Recognition of the repressor SdpR by a nanobody

The surface covered by this nanobody on SdpR, a transcriptional repressor from Clostridia, comprised the polar face of a helix near the C terminus, a glycine-rich loop with charged residues on either side, and part of a small sheet.

Target sequence: MDLMQVIKALADETRIRMINILRGGDLCVCELETILNINQSNASRHLVKLTNADILKFYKVAKYVYYKINQDALSEFPFLKDIIEKETAKLKMCLADNERLAKYRNSGLSCDDLKVGKSCFK

Starting nanobody: QLQLVESGGGLVQAGGSLRLSCTASGSTNYAGWFRQGPGKEREFVASISGSGGYTYYADSVKGRFTISRDNAKNTLYLQMNSLKSEDTAVYYCAARGSRASYSAKDHWGKGTRVTVSS

In silico complex, binder last:
Amino acid sequence: MDLMQVIKALADETRIRMINILRGGDLCVCELETILNINQSNASRHLVKLTNADILKFYKVAKYVYYKINQDALSEFPFLKDIIEKETAKLKMCLADNERLAKYRNSGLSCDDLKVGKSCFK
Amino acid sequence: QLQLVESGGGLVQAGGSLRLSCTASGSTNYAGWFRQGPGKEREFVASISGSGGYTYYADSVKGRFTISRDNAKNTLYLQMNSLKSEDTAVYYCAARGSRASYSAKDHWGKGTRVTVSS
């Protein structure tokens, strides 16, 4: 894992927002799109950059792709752990995302529900 | 599949303390506590990351409630201090499993009742 790739991958508001809501647990692509209110092509582009930097990993459950924080990256770069667990929580945009994540979790919806057009947002 | 069981609810006087527990049948990632007061919609209380390194609280409970976890016991805790009558609710834990099949949706416990008397 390359330090400069990691730093460059963190230098974007959308990628910081992704890391912030993934800090609590794995999310599928449609959950990331819905919570962050971004489209599929925007989400895909940023997820590729985070994956290429080894900050995120992904796996498949049925037909859905889930993303997770790569814990090995946090072990290799302690500053990354501080950013993800402490510093993102201080940002206004990430505070707003945390509220949306809490509302989404409270709804009981899942990736299956989102794919058929259900939503807990307007 | 993933089963969650809350315990520790009961009757307590205002200003008192209570500790809730939630035992999961397997490893979990994101986990949280939610509550539903009489005649109200269910609301978020607190959440904790899979490692326990990050916690997030609703404004109404900040400084009074503490969420924690013991991953060796698959157990989530909510320490509730300085209780108020408005904290009266059924408290639910919710979590997603760490295994791929569990991470598809949130699983919910049946709840434990907390009553705060004046």

All structures and changes in binding described here were computed, and none was measured in the laboratory. Residues are numbered sequentially along each chain, without an antibody numbering scheme.

In the starting complex, the target's Arg105 lay against binder residues Tyr30, Phe34, Arg96 and Asp106, forming a salt bridge with the last. Binder Arg96, although close to this like charge, had its own partner in target Glu31. Target Asn106 was hydrogen-bonded to binder Arg42 and flanked by binder Phe34 and Trp108, while the binder's Phe44 and Tyr56 rested on the target's Ala102 and Asn98, respectively. Each mutant was built on and compared with the template, meaning the best design up to that point.

Mutant 1. Y54R+A100R, applied to the starting nanobody, yielded a far looser predicted binder. Binder Tyr54 had hydrogen-bonded to target Arg23 and Asn98 and lain against Arg23 and Ala89, while binder Ala100 had touched target Tyr59. The mutant could not be placed reliably on the target. Repulsion between the new Arg54 and target Arg23 was a plausible cause, but the two mutations were not separated. Neither was kept.

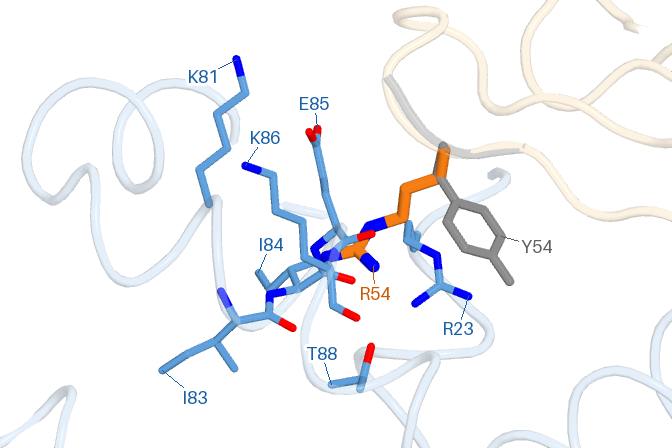
Y54R laid onto the template's pose near target Arg23, Ile84 and Glu85, with the old side chain gray, the new one orange and target residues blue. In every panel, a dashed line is a polar contact in that particular model; a bond that most other predictions lack is treated as absent in the text.

Mutant 2. Following S103Y+A104G, predicted binding was greatly enhanced, and this design became the template. Binder Ser103 had only grazed the target's sheet, whereas the larger Tyr103 rested against target Ala62. Binder position 104 stayed in marginal contact with target Tyr66. Elsewhere, binder Asn29 gained a hydrogen bond to target Asp26, while binder Tyr30 and Arg96 ceased to lie against target Gly24 and Arg105, respectively. The added ring, the backbone freedom of glycine, or both may have seated the loop better.

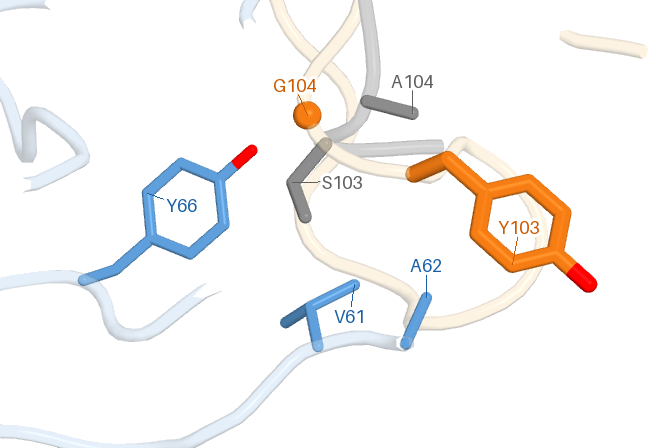
S103Y+A104G with target Val61, Ala62 and Tyr66, the old binder laid onto the new pose.

Mutant 3. Following N29S+Y54S, the nanobody was expected to bind far less tightly, and the pair was discarded. Binder Ser29 lacked the asparagine's hydrogen bond to target Asp26. Binder Ser54 still touched and hydrogen-bonded to target Arg23, but both it and binder Ser49 lost their hold on target Gly24. The shorter side chains apparently left the glycine-rich loop less well covered, though the share of each was unknown.

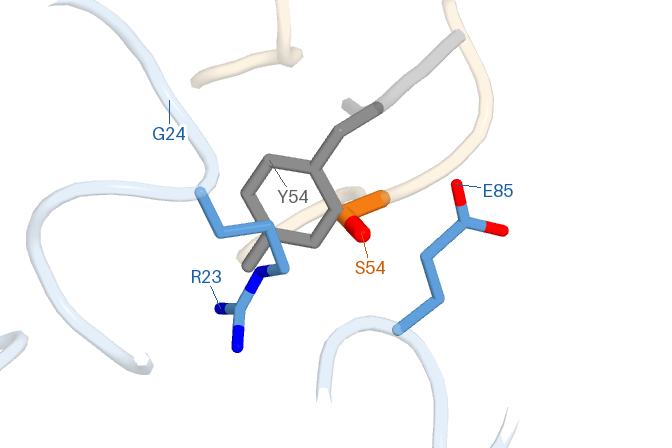
Y54S with target Arg23, Gly24 and Glu85.

Mutant 4. A100Y gave a much looser binder in the calculation and was not kept. Binder Ala100 had brushed target Val61, and the tyrosine found no lasting partner. So small a change in contacts did not explain so large a loss.

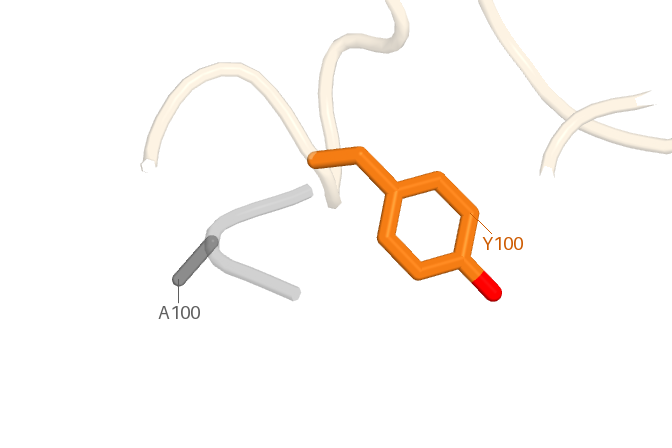
A100Y, the old binder laid onto the new pose, with no target residue near enough to draw.

Mutant 5. Following R99Y, modelled binding was sharply reduced, and the template stood. Neither arginine nor tyrosine at binder position 99 made persistent contact with the target. An indirect effect on loop shape or overall charge was possible, but the contacts offered no explanation.

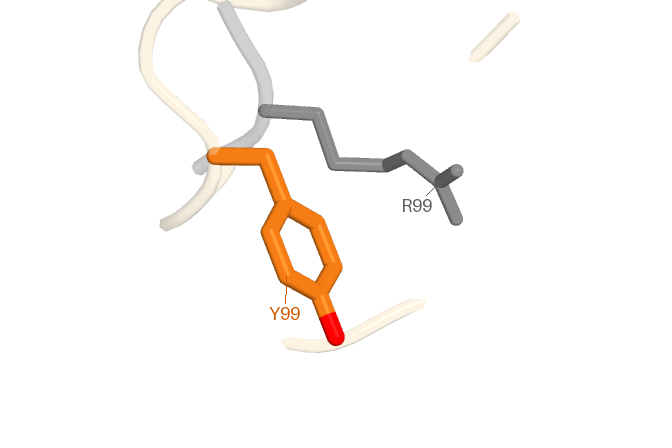
R99Y, with no target residue near enough to draw.

Mutant 6. With S49W, the nanobody was predicted to bind far less tightly. Binder Ser49 had sat against target Gly24, and with tryptophan there no well-defined complex emerged. Because glycine lets a partner approach the main chain closely, there was probably no room for an indole ring. Serine was retained.

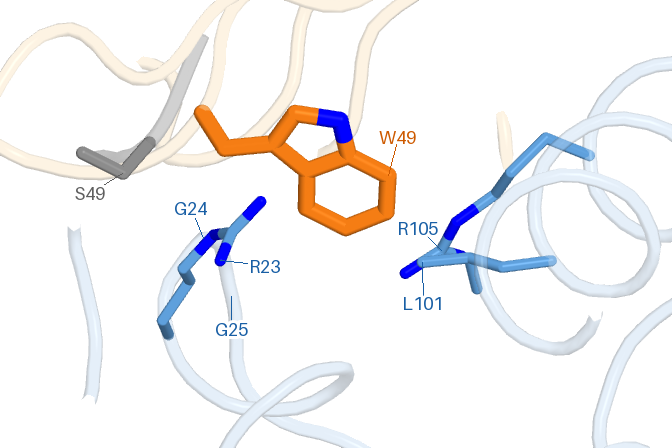
S49W with target Arg23, Gly24, Gly25, Leu101 and Arg105.

Mutant 7. Y30F+S49R, applied to the template, yielded a far weaker predicted binder and was dropped. Binder Tyr30 had leaned on target Arg105, and binder Ser49 on target Gly24; the mutant's orientation was uncertain. Crowding at position 49 would agree with the tryptophan result, although removal of the Tyr30 hydroxyl could also have contributed.

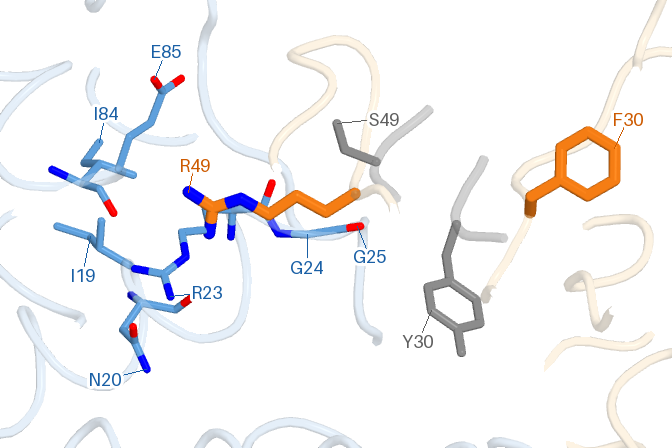
Y30F+S49R laid onto the template's pose, near target Asn20, Arg23, Gly24, Gly25 and Glu85.

Mutant 8. Following N29Y, computed binding fell steeply, and the template was unchanged. Binder Asn29 had hydrogen-bonded to target Asp26, whereas the tyrosine mutant had no dependable binding mode. A rigid aromatic ring may have been hard to accommodate beside this target loop.

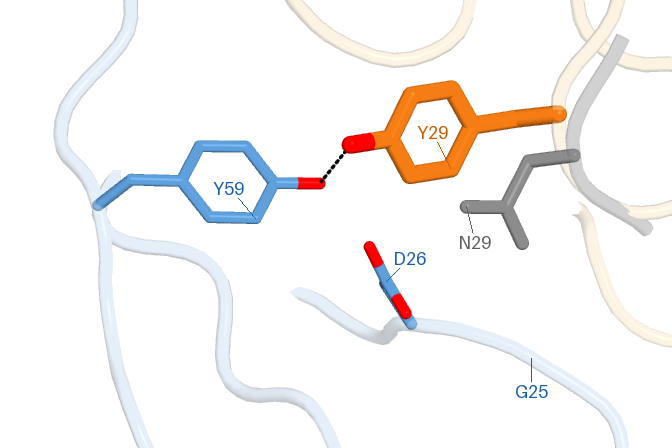
N29Y with target Gly25, Asp26 and Tyr59.

Mutant 9. Following Y30R+G104M, the nanobody was expected to hold the target much less tightly. Binder Arg30 lay against target Arg105 as the tyrosine had, but now brought two positive charges together. Binder Met104 lost the glycine's faint contact with target Tyr66. The nanobody also shifted, breaking the bond between its Asn29 and target Asp26. Repulsion, added bulk in the loop, or both could have been responsible, and neither mutation was kept.

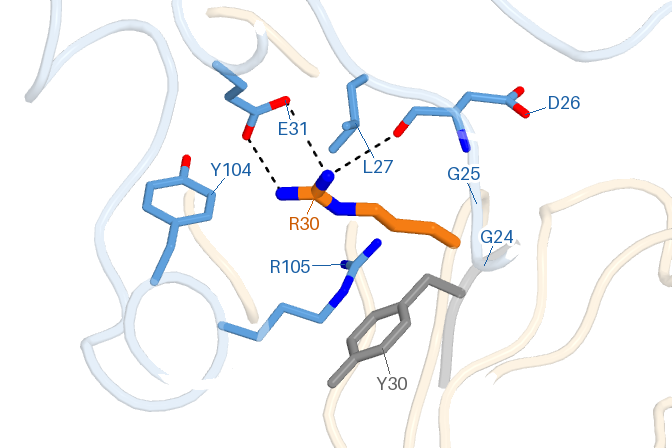
Y30R with target Gly24, Gly25, Asp26, Glu31 and Arg105.

Mutant 10. Y56F yielded a binder predicted to be about equivalent to the template, which was retained. Either ring at binder position 56 rested on target Asn98, suggesting that the hydroxyl added little to this contact.

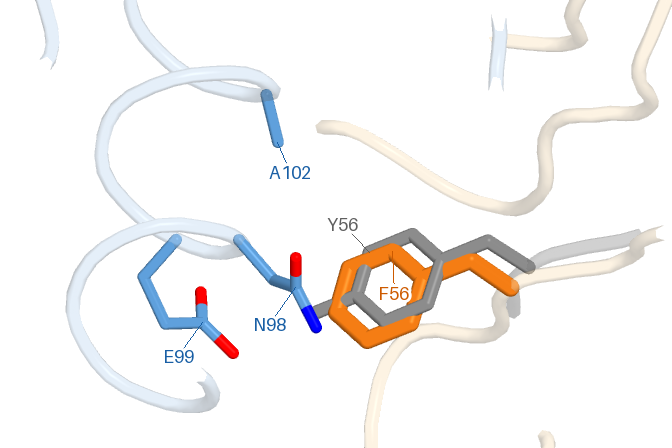
Y56F with target Asn98, Glu99 and Ala102.

Mutant 11. Following Y30Q, predicted binding was enhanced, and the mutation joined S103Y+A104G in the template. Binder Gln30 preserved the tyrosine's contact with target Arg105, settled against target Gly25 and hydrogen-bonded to the backbone of target Asp26. A flexible, neutral amide seemed well suited here, since it could engage the loop's main chain without placing a positive charge beside the arginine.

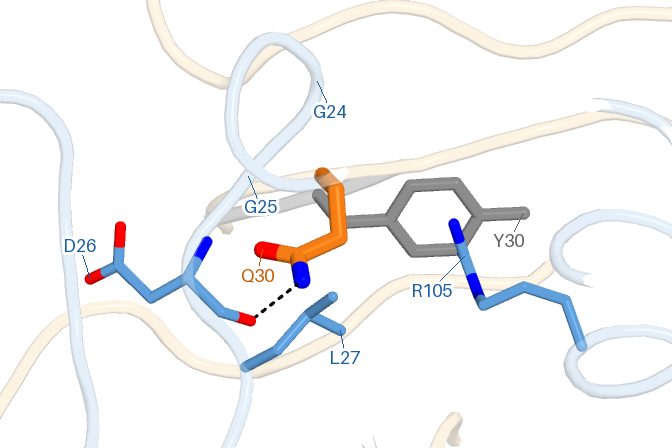
Y30Q with target Gly24, Gly25, Asp26, Leu27 and Arg105.

Mutant 12. With Y102G+Y103S, the nanobody was computed to bind less tightly, and the pair was set aside. In this template, binder Tyr102 and Tyr103 had only skimmed target Val61 and Tyr66, respectively. Both replacements made backbone hydrogen bonds to Tyr66, and Ser103 also bonded to the main chain of target Cys111 and lay against it and Asp112. Binder Gln30 gained contact with target Gly24 and a hydrogen bond to target Arg105, while binder Tyr54 drew away from Gly24. The richer contacts did not account for the decline; a more flexible loop may have been costlier to order.

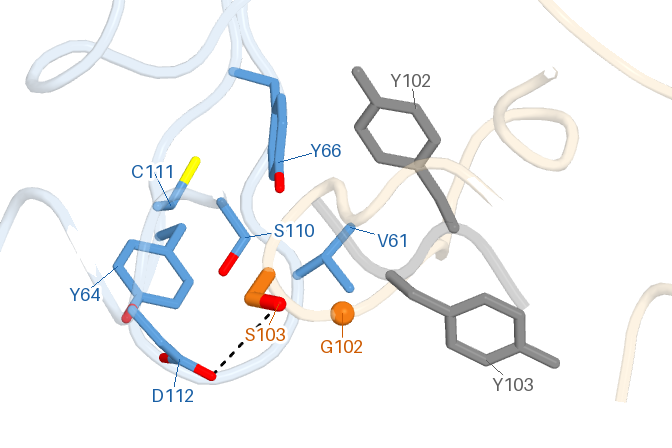
Y102G+Y103S with target Val61, Tyr66, Cys111 and Asp112, the old binder laid onto the new pose.

Mutant 13. D106K, applied to the template, produced a far looser predicted binder. Binder Asp106 had lain against target Arg105 in a salt bridge, and with lysine no trustworthy arrangement of the complex was found. The charge reversal most likely turned attraction into repulsion at a site that already held the binder's Arg96. Aspartate was retained.

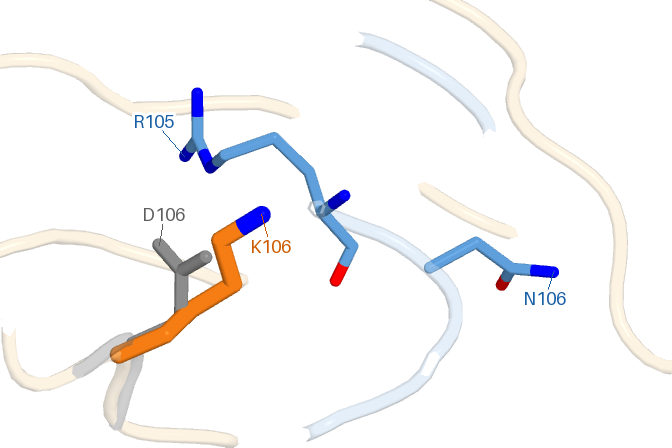
D106K laid onto the template's pose, with target Arg105 and Asn106.

Mutant 14. Following Y102G alone, modelled binding was essentially unaltered, and the template stood. Glycine gave up the tyrosine's glancing contact with target Val61, and binder Gln30 no longer rested on target Arg105. Neither contact appeared essential.

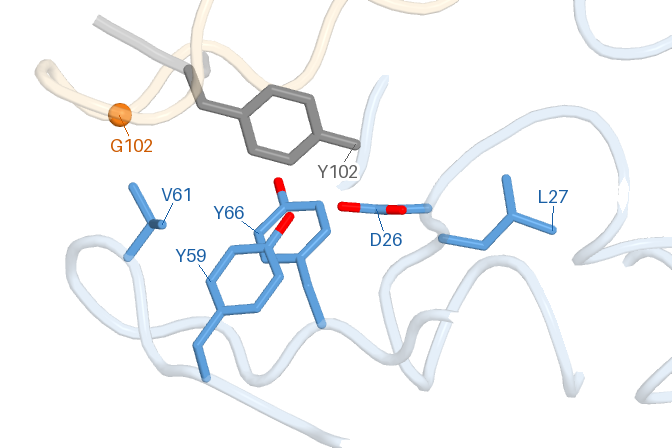
Y102G with target Asp26, Leu27, Tyr59, Val61 and Tyr66.

Mutant 15. Following Y103S alone, the nanobody was expected to bind about as tightly as the template, which was kept. Serine lost only a marginal contact with target Tyr66. This hinted that binder Gly104 had mattered more in mutant 2, although the background now included Gln30. Binder Tyr102 and Tyr103 were thus dispensable singly but not together, perhaps because either ring could support the loop.

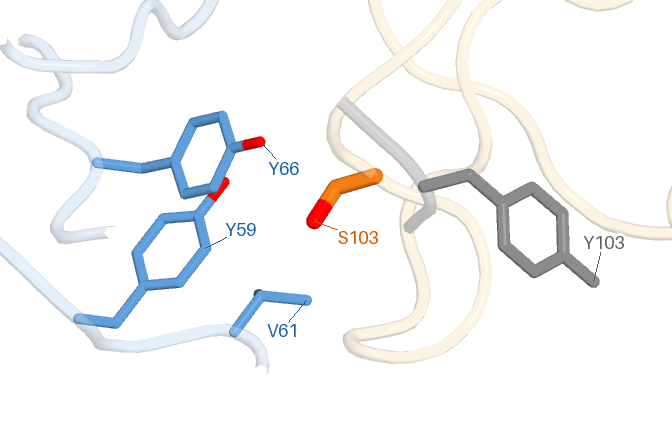
Y103S with target Tyr59, Val61 and Tyr66.

Mutant 16. N29R yielded a tighter predicted binder and was carried forward. In this template, binder Asn29 had only brushed target Gly25 and Asp26, and arginine made no stable contact at all. Elsewhere, binder Tyr103 gained a hydrogen bond to target Tyr59. The local contacts did not explain the gain. Unlike tyrosine, a flexible arginine may have turned toward solvent while still being attracted to target Asp26 from a distance.

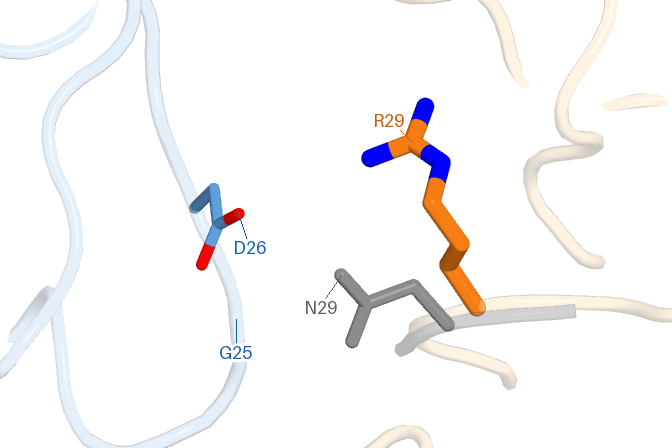
N29R with target Gly25 and Asp26.

The highest-ranked design of the series carried N29R+Y30Q+S103Y+A104G. It was predicted to bind far more tightly than the starting nanobody, and its interface was modelled with confidence.

Final nanobody: QLQLVESGGGLVQAGGSLRLSCTASGSTRQAGWFRQGPGKEREFVASISGSGGYTYYADSVKGRFTISRDNAKNTLYLQMNSLKSEDTAVYYCAARGSRASYYGKDHWGKGTRVTVSS

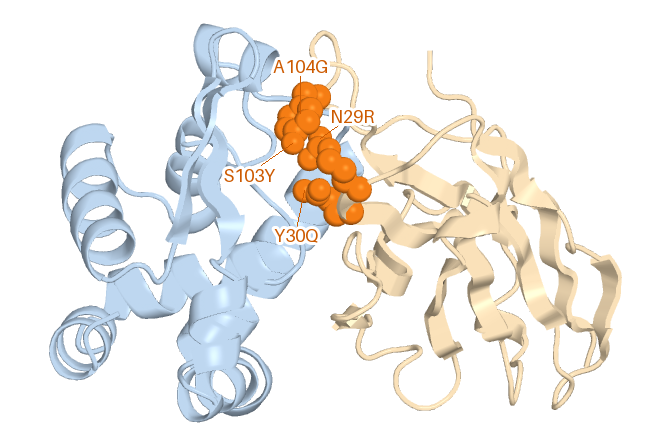
The final complex, with the target pale blue, the binder pale orange and side chains that differ from the start as orange spheres.

The predictions favored a binder that surrounded the target's Arg105 and Asn106. An acidic side chain at binder position 106 paired with the arginine, while binder Phe34, Arg42 and Trp108 enclosed the asparagine. Those three, like binder Phe44 and Arg96, were never varied, so their importance was inferred from contacts alone. At binder position 56, either tyrosine or phenylalanine served against target Asn98.

At the target's glycine-rich loop, the preferred binder residues were a neutral amide at position 30, a small side chain at 49 and arginine at 29. Binder Tyr54 covered target Arg23 and Gly24, though its replacements were tested only alongside other mutations. Toward the sheet, the predictions favored glycine at binder position 104, whose backbone bonded to target Tyr66 in the final complex, and at least one tyrosine at 102 or 103; the latter ended up across target Tyr59, Val61 and Tyr66.

The predictions disfavored added positive charge next to target Arg105, bulk against target Gly24, and tyrosine at binder positions 29, 99 or 100. The last two showed that a residue making little contact with the target was not necessarily free to change.